# Antibody Fv variants against a Pseudoalteromonadaceae transcriptional regulator

The starting design is an antibody Fv modelled against a transcriptional regulator from Pseudoalteromonadaceae, possibly a single domain of that protein. Every structure and binding outcome here comes from prediction, and nothing was measured.

Target: MKNNALKKAINIFGDQTSLSKAIGCSQQNISYWLKTGKVAADKVIPLERATGIPRYEFRPDIFPDDNDNNKRAA

Starting design: VH: QVQLVQSGAEVKKPGASVKVSCKASGYTFLDYNMNWVRQAPGQGLEWIGVILPFSGATWLDQKFKDRVTITVDKSTSTAYMELSSLRSEDTAVYYCARVQAERREKIYWGQGTLVTVSS VL: EIVLTQSPATLSLSPGERATLSCRASESLNNDKSEFLNWFQQKPGQPPKLLIHAASKLASGVPSRFSGSGSGTDFTLTISSLEPEDFAVYFCQQMLVKSVTFGGGTKVEIK

A model of the two together, with the target as the first chain:
Amino acid sequence: MKNNALKKAINIFGDQTSLSKAIGCSQQNISYWLKTGKVAADKVIPLERATGIPRYEFRPDIFPDDNDNNKRAA
Amino acid sequence: QVQLVQSGAEVKKPGASVKVSCKASGYTFLDYNMNWVRQAPGQGLEWIGVILPFSGATWLDQKFKDRVTITVDKSTSTAYMELSSLRSEDTAVYYCARVQAERREKIYWGQGTLVTVSS
Amino acid sequence: EIVLTQSPATLSLSPGERATLSCRASESLNNDKSEFLNWFQQKPGQPPKLLIHAASKLASGVPSRFSGSGSGTDFTLTISSLEPEDFAVYFCQQMLVKSVTFGGGTKVEIK
């Protein structure tokens, strides 16, 4: 399922409206991304900051998997 | 080294306000959520609320909603919790705690701030 | 709104004994929500220390004598053989970003 990271983010916040507040978008944006399977590129970093879910789980086409623990260990 | 250093103990009279600070160091302040929790003497832990430093978004437990303000100062990596209209039952140790859902093994607590409310 | 009820309130045991602590949720914590069930240890004058996250995953640096299990409404913290430093209060917690609940705690004290 291409929406696994976004669904996890929604569960962390409890609902789409709360997640949209956290990352500065509309609930309708989140519904659209669930439908298309593609989170907007400019919201990937906000999603990572809000949830701790790595950016490559949202958009691996933009952000490659980075398994260097030093960059994320802080 | 991750550190959360809180402001010192406070003694307040009923009806006053208190503002507790929590200065963060050793990590990227914007990447983690900051929670506030309190513990009255001999009692369990009670969640107050959370702030997301990068956006300023907050959520408060319903029992504190009308009396608590949680803020951050990004330039000093400091979180604040202000509790107004103090009562004797607000006497507690107040903690800040750094949390992130997908980095949950990286939870760090401040040392605690004792707030005593006495007439 | 979820209420976490811990039992027993006090557990009196000797070093070397097994401790079993219970946490019951007022609503089922299904698979998605059980990942937010944590266990903490607290000693007098200290902030809480994370032991278990996601109901069963050991936190970094926590000895293997600690384990967590359970799902749905019933969760358990087990200490296989109590060490002197394990006599403390233990709290369960459900944590979502905007909704955090603590159990009332179980005090593990020396008999």
């Amino acid at each position: 399922m291409k929406n696994n990271a976004l669904k996890k983010a929604i569960n962390i916040f409890g609902d789409q409206t709360s997640l949209s507040k956290a990352i500065g978008c509309s609930q309708q944006n989140i519904s659209y991304w669930l439908k298309t399977g593609k989170v907007a590129a400019d919201k990937v970093i906000p999603l990572e900051r809000a949830t701790g879910i790595p950016r490559y789980e949202f958009r691996p086409d933009i952000f490659p998997d980075d398994n260097d623990n030093n960059k994320r260990a802080a | 080294q991750v550190q959360l250093v809180q402001s010192g103990a406070e003694v307040k009279k009923p009806g006053a306000s208190v503002k507790v600070s929590c200065k963060a160091s050793g990590y990227t302040f914007l990447d983690y959520n900051m929670n506030w929790v309190r513990q009255a003497p001999g009692q369990g832990l009670e969640w107050i609320g959370v702030i997301l430093p990068f956006s300023g978004a907050t959520w408060l437990d319903q029992k504190f909603k009308d009396r608590v303000t949680i803020t951050v100062d990004k330039s000093t990596s400091t979180a604040y919790m202000e509790l107004s209209s103090l009562r004797s039952e607000d006497t507690a140790v107040y903690y800040c705690a750094r949390v992130q859902a997908e980095r949950r093994e990286k939870i760090y607590w401040g040392q605690g701030t004792l707030v005593t409310v006495s007439s | 709104e979820i209420v976490l009820t811990q039992s027993p309130a006090t557990l009196s045991l000797s070093p070397g004994e097994r401790a079993t602590l219970s946490c019951r949720a007022s609503e089922s914590l299904n698979n998605d929500k059980s990942e937010f069930l944590n266990w903490f240890q607290q000693k007098p004058g200290q902030p809480p220390k994370l032991l278990i996250h996601a109901a069963s995953k050991l936190a970094s640096g926590v000895p293997s004598r600690f384990s967590g299990s359970g799902s749905g409404t019933d969760f358990t913290l087990t200490i296989s053989s109590l060490e002197p430093e394990d006599f403390a209060v233990y709290f369960c917690q459900q944590m979502l970003v905007k909704s955090v609940t603590f159990g009332g705690g179980t005090k593990v004290e020396i008999k």

Numbering is sequential along each chain. Heavy CDR-H1 reaches target R49 and the C-terminal A74, CDR-H2 covers target F13, A22 and A50, and CDR-H3 lies along target T51 to I53. The light chain meets target N11 to S18. Each step is compared with the baseline, the best design up to that point.

## Step 1: heavy R103K, light L96S

Heavy R103 grazes target E48, G52 and R72, and light L96 grazes target N11 and I12. The variant is expected to be a much weaker binder and is discarded. It cannot be docked reliably, and such faint original contacts do not explain why.

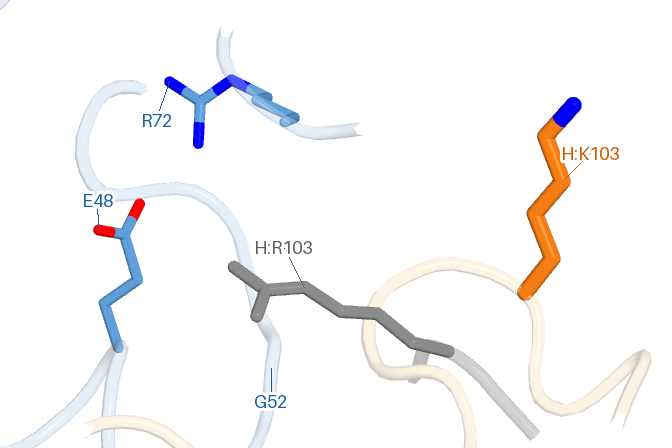
Heavy R103K overlaid on the baseline pose near target E48, G52 and R72, with the old side chain gray, the new one orange and target residues blue. Throughout, dashed lines are the polar contacts of just the one model drawn; some don't hold up in repeat predictions, and the text doesn't count them.

## Step 2: heavy Y27T, heavy R98L, light K98N

Heavy Y27 rests against target A74, which heavy R98 brushes. Light K98 forms a salt bridge with target D15 and a hydrogen bond with S18. Together the mutations are predicted to weaken binding greatly, and no dependable pose emerges. Losing the charge opposite target D15 is one possible cause.

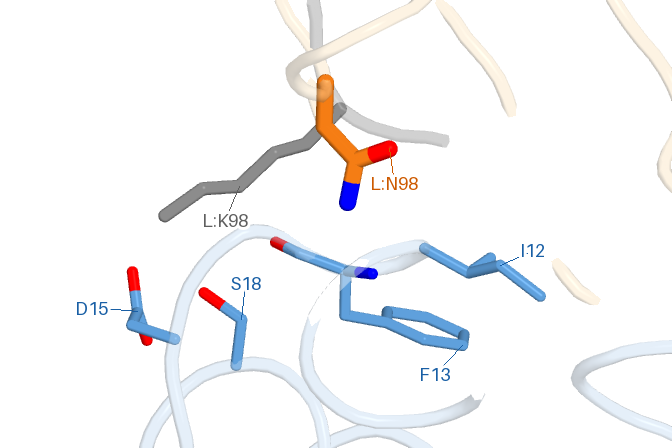
Light K98N overlaid on the baseline pose near target D15 and S18.

## Step 3: heavy Y27W, D31L, F54I

Heavy Y27 contacts target A74, heavy D31 pairs with target R49, and heavy F54 lies across target P46, R49 and A50. The modelled interface deteriorates. In a shifted pose, heavy W27 keeps its contact, L31 touches the arginine without a salt bridge, and I54 hardly reaches it. New light-chain contacts apparently fail to compensate.

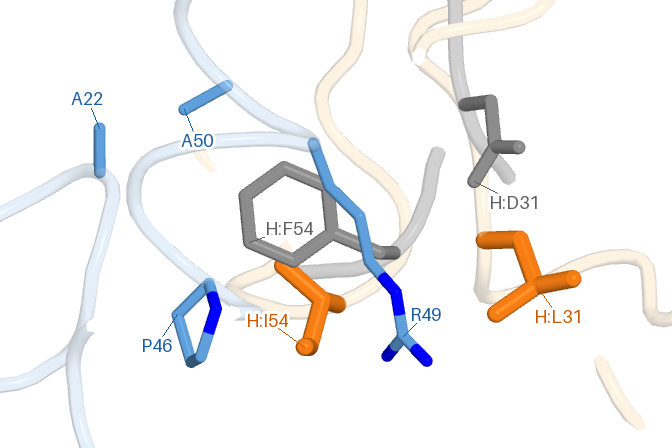
Heavy F54I and D31L beside target P46, R49 and A50.

## Step 4: heavy D31E, R103L

Heavy D31 salt-bridges target R49, while heavy R103 skims target E48, G52 and R72. This pair is predicted to be strongly deleterious. Heavy E31 loses the bridge despite keeping its charge, suggesting that side-chain length matters, though heavy L103, which only brushes target G52, may share responsibility.

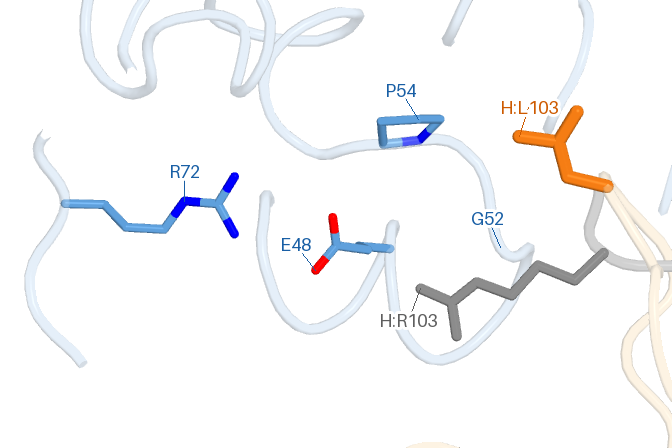
Heavy R103L near target E48, G52 and R72.

## Step 5: heavy Y27V, R103I

Heavy Y27 leans on target A74, and heavy R103 sits loosely near target G52. A far weaker binder is expected, so the starting design remains the baseline. Neither replacement holds a contact, the pose moves, and heavy Y32 and Q100 lose hydrogen bonds to the target backbone. The original side chains may help position their loops.

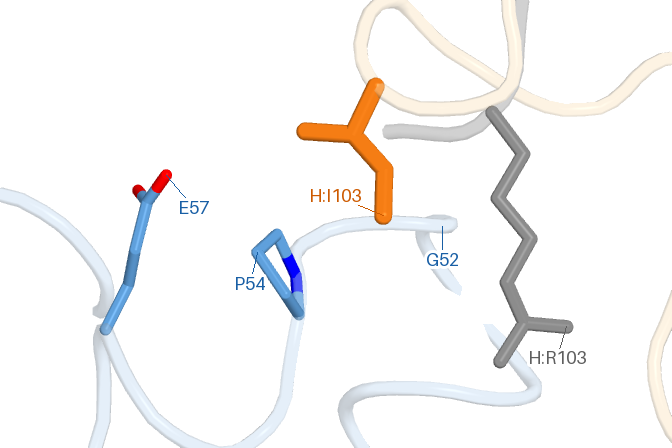
Heavy R103I near target G52, P54 and E57, with the old binder overlaid on the new pose.

## Step 6: heavy L52N, light D32S

Heavy L52 contacts target F13 and A22, and light D32 hydrogen-bonds to target N11. Predicted binding weakens sharply, and the Fv's placement becomes uncertain. A polar amide may suit this nonpolar patch poorly, although the two mutations cannot be separated.

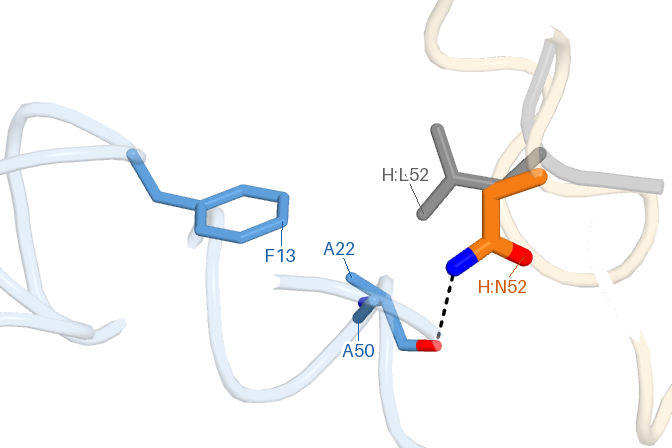
Heavy L52N beside target F13, A22 and A50.

## Step 7: heavy L30T, E102Y

Heavy L30 lies against target R49. Heavy E102 salt-bridges target K8, contacts G52 and I53, and shares a backbone hydrogen bond with T51. The modelled interface improves, and this variant becomes the baseline.

Heavy Y102 keeps the backbone bond, hydrogen-bonds to target K8 and E57, and extends its packing to P54. Heavy R103 now bonds to target E48 and the G52 backbone, while heavy T30 only grazes target R49. Tyrosine's broad ring and polar tip plausibly drive the gain, but the mutation is not tested alone.

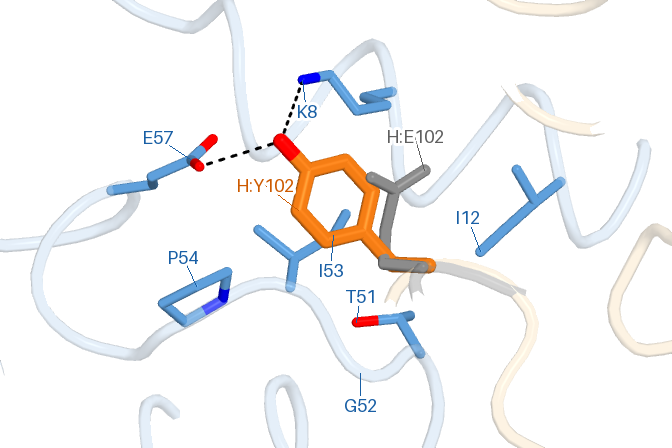
Heavy E102Y among target K8, T51, G52, I53, P54 and E57.

## Step 8: heavy W59S

Heavy W59 covers target F13, S18 and A22. Serine here is predicted to be highly deleterious and is rejected. It makes no lasting contact, and heavy R103 also loses its new bonds. The large indole probably buries surface that serine cannot reach.

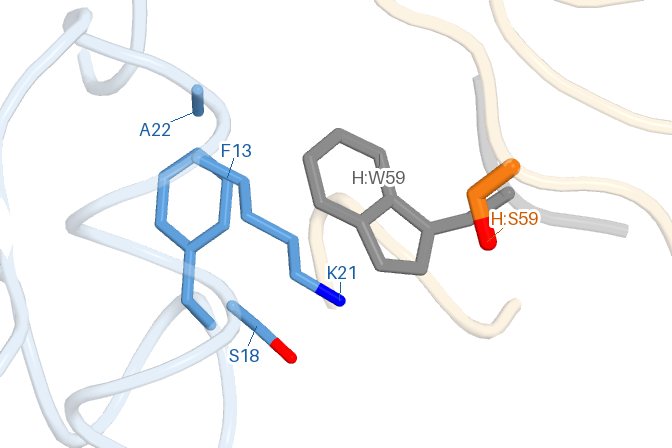
Heavy W59S opposite target F13, S18, K21 and A22.

## Step 9: heavy L52I, F54L

Heavy L52 now contacts target A22 and A50, and heavy F54 contacts target R49 and A50. The variant is expected to be a weaker binder. Heavy I52 reaches target F13 and A22, and heavy L54 retains only target R49. Both leave target A50, which may outweigh a new hydrogen bond from heavy S55 to the target A22 backbone.

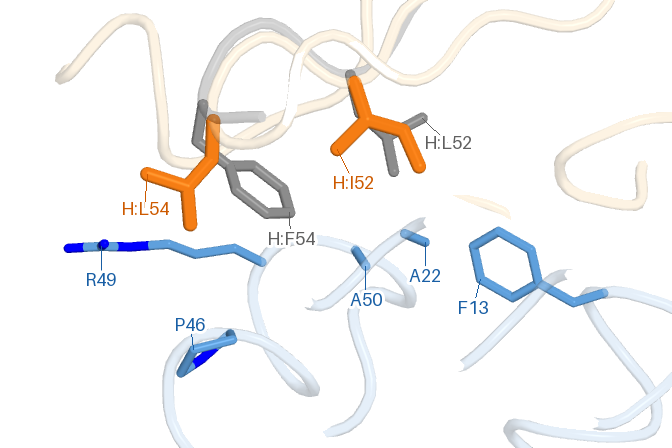
Heavy L52I and F54L around target F13, A22, R49 and A50.

## Step 10: heavy R98W

Heavy R98 has no persistent target contact in this baseline. The modelled interface deteriorates severely. Tryptophan makes no steady contact either, but the pose shifts, and heavy N33 and Q100 lose hydrogen bonds to the backbone of target A50 and R49, respectively. The arginine probably supports CDR-H3 from its base.

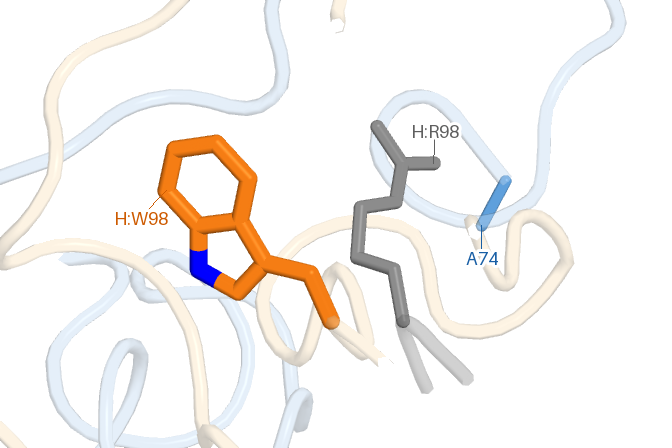
Heavy R98W with target A74.

## Step 11: heavy T30G, D31P, R98K

Heavy T30 brushes target R49, heavy D31 salt-bridges it, and heavy R98 stays off the target. The combination is predicted to weaken binding substantially and is dropped. No trustworthy pose results. Proline removes the acid, and both glycine and proline could reshape CDR-H1, while lysine may not replace arginine's structural role.

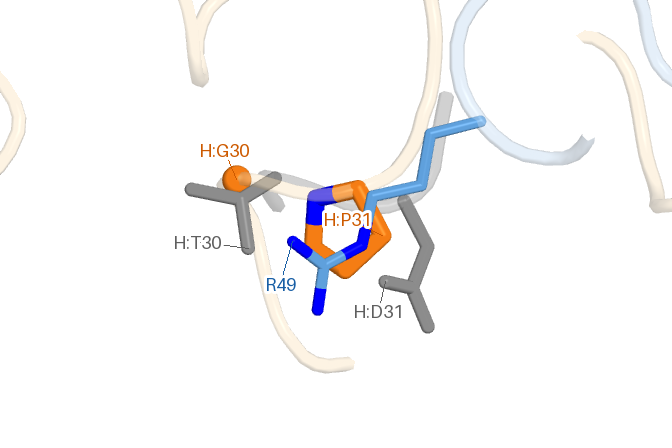
Heavy D31P and T30G near target R49.

## Step 12: heavy F54I, light L96I, light V97F

Heavy F54 contacts target R49 and A50. Light L96 and V97 both touch target I12, with V97 adding a backbone hydrogen bond there and contact with target F13. A much weaker binder is expected, and the complex is too uncertain to interpret. Phenylalanine may crowd this close backbone approach, but any of the mutations could contribute.

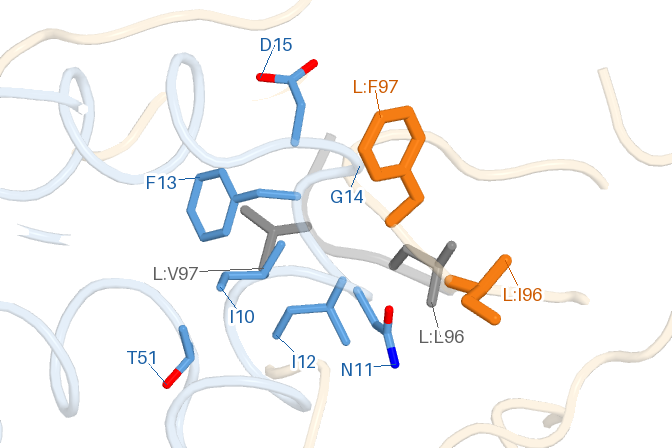
Light V97F and L96I overlaid on the baseline pose near target N11, I12 and F13.

## Step 13: light F36L

Light F36 sits against target I12. Leucine is predicted to be beneficial and enters the baseline. It keeps that contact, and heavy Q100 gains a hydrogen bond to the target G52 backbone. The smaller hydrophobic side chain may let neighboring CDR-H3 settle better.

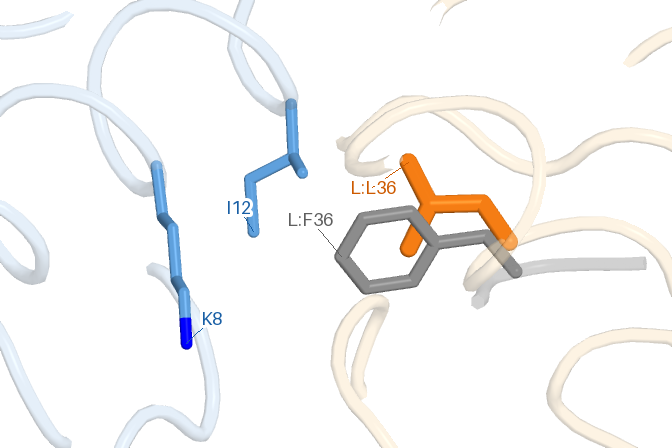
Light F36L beside target K8 and I12.

## Step 14: heavy T30L, Q100L, A101V

Heavy T30 skims target R49, heavy Q100 hydrogen-bonds to the backbone of target R49 and G52, and heavy A101 grazes target I12 and T51. These mutations are predicted to strengthen binding and are carried forward.

Heavy L100 lies against target T51 and G52, heavy V101 engages target I12, and the restored heavy L30 remains peripheral. Added nonpolar contact seems to outweigh the lost hydrogen bonds, including that between heavy Y102 and target K8, though no single mutation can be credited.

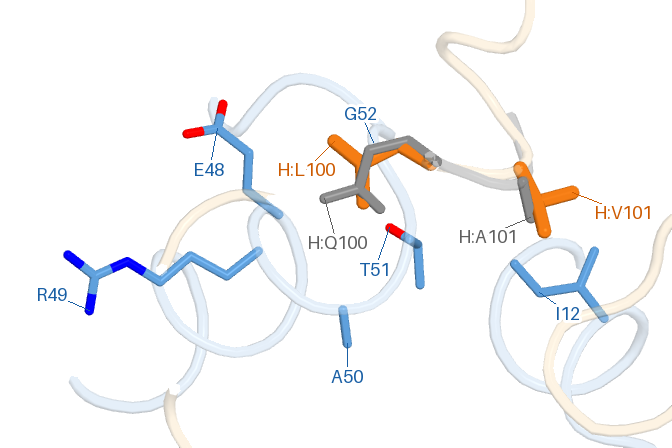
Heavy Q100L and A101V near target I12, R49, T51 and G52.

## Step 15: heavy F54E

Heavy F54 rests on target R49 and A50. Glutamate is predicted to be neutral, and the baseline keeps phenylalanine. Heavy E54 forms a salt bridge with target R49, and contacts elsewhere rearrange. Charge pairing appears to offset the lost ring packing, an option that isoleucine and leucine lack.

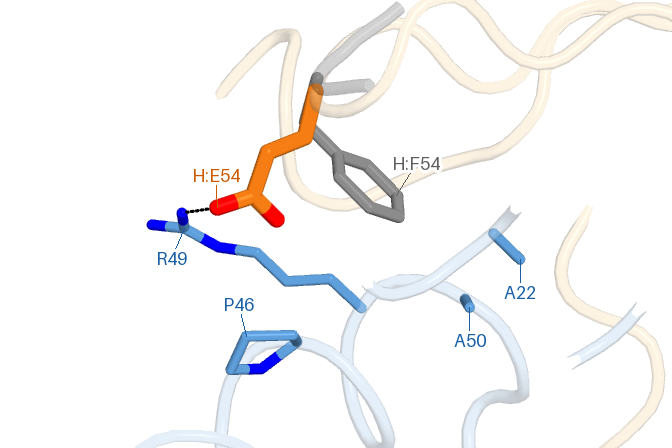
Heavy F54E beside target P46, R49 and A50.

## Step 16: heavy S55N, heavy A57V, light V97A

Heavy S55 hydrogen-bonds to the target A22 backbone, and heavy A57 brushes target K21 and A22. Light V97 bonds to the target I12 backbone and contacts target I12 and F13. The variant is expected to be a stronger binder and is adopted.

Heavy N55 and light A97 preserve their predecessors' contacts, while heavy V57 settles against target K21. Heavy T58 gains a backbone hydrogen bond to that lysine, heavy F54 reaches target P46, and heavy Y102 bonds to target K8 again. A better seating of CDR-H2 may explain the joint gain.

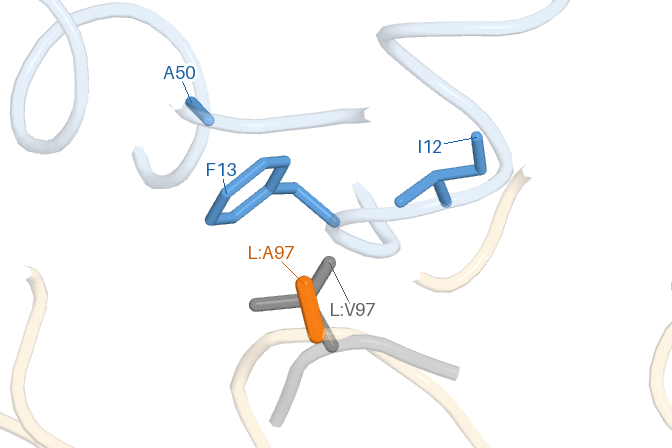
Light V97A beside target I12, F13 and A50.

## Final design

The step 16 variant is the best overall, with a confidently modelled interface and much stronger predicted binding than the start. It carries heavy S55N, A57V, Q100L, A101V and E102Y, with light F36L and V97A.

Final sequence: VH: QVQLVQSGAEVKKPGASVKVSCKASGYTFLDYNMNWVRQAPGQGLEWIGVILPFNGVTWLDQKFKDRVTITVDKSTSTAYMELSSLRSEDTAVYYCARVLVYRREKIYWGQGTLVTVSS VL: EIVLTQSPATLSLSPGERATLSCRASESLNNDKSELLNWFQQKPGQPPKLLIHAASKLASGVPSRFSGSGSGTDFTLTISSLEPEDFAVYFCQQMLAKSVTFGGGTKVEIK

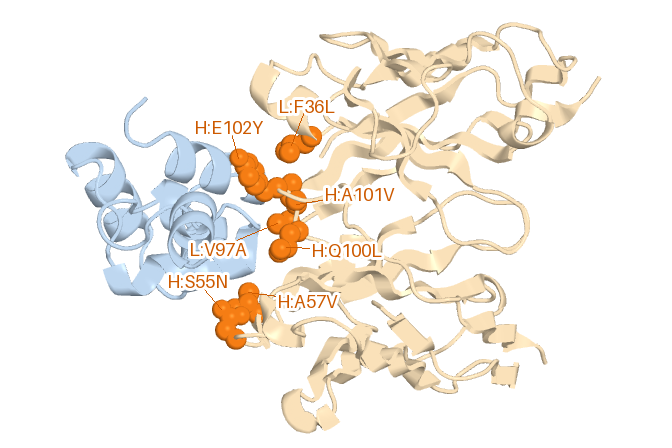
The final complex, with the target pale blue, the binder pale orange and side chains that differ from the start as orange spheres.

## What the predictions favor

The predictions favor nonpolar cover for target I12, F13, A22, T51 and G52: tryptophan at heavy 59, aliphatic side chains at heavy 52, 100 and 101, leucine at light 36, and a small residue at light 97. Tyrosine at heavy 102 suits the mixed surface between target K8 and E57. Target R49 is served by aspartate at heavy 31 and phenylalanine or glutamate at heavy 54, and target D15 by lysine at light 98.

The clearest mutations to avoid are heavy W59S and R98W, each predicted to be very damaging alone. Variants that replace heavy Y27, D31, L52 or R103, or put an aliphatic residue at heavy 54, also fare worse in the models, although that evidence comes only from combined mutations.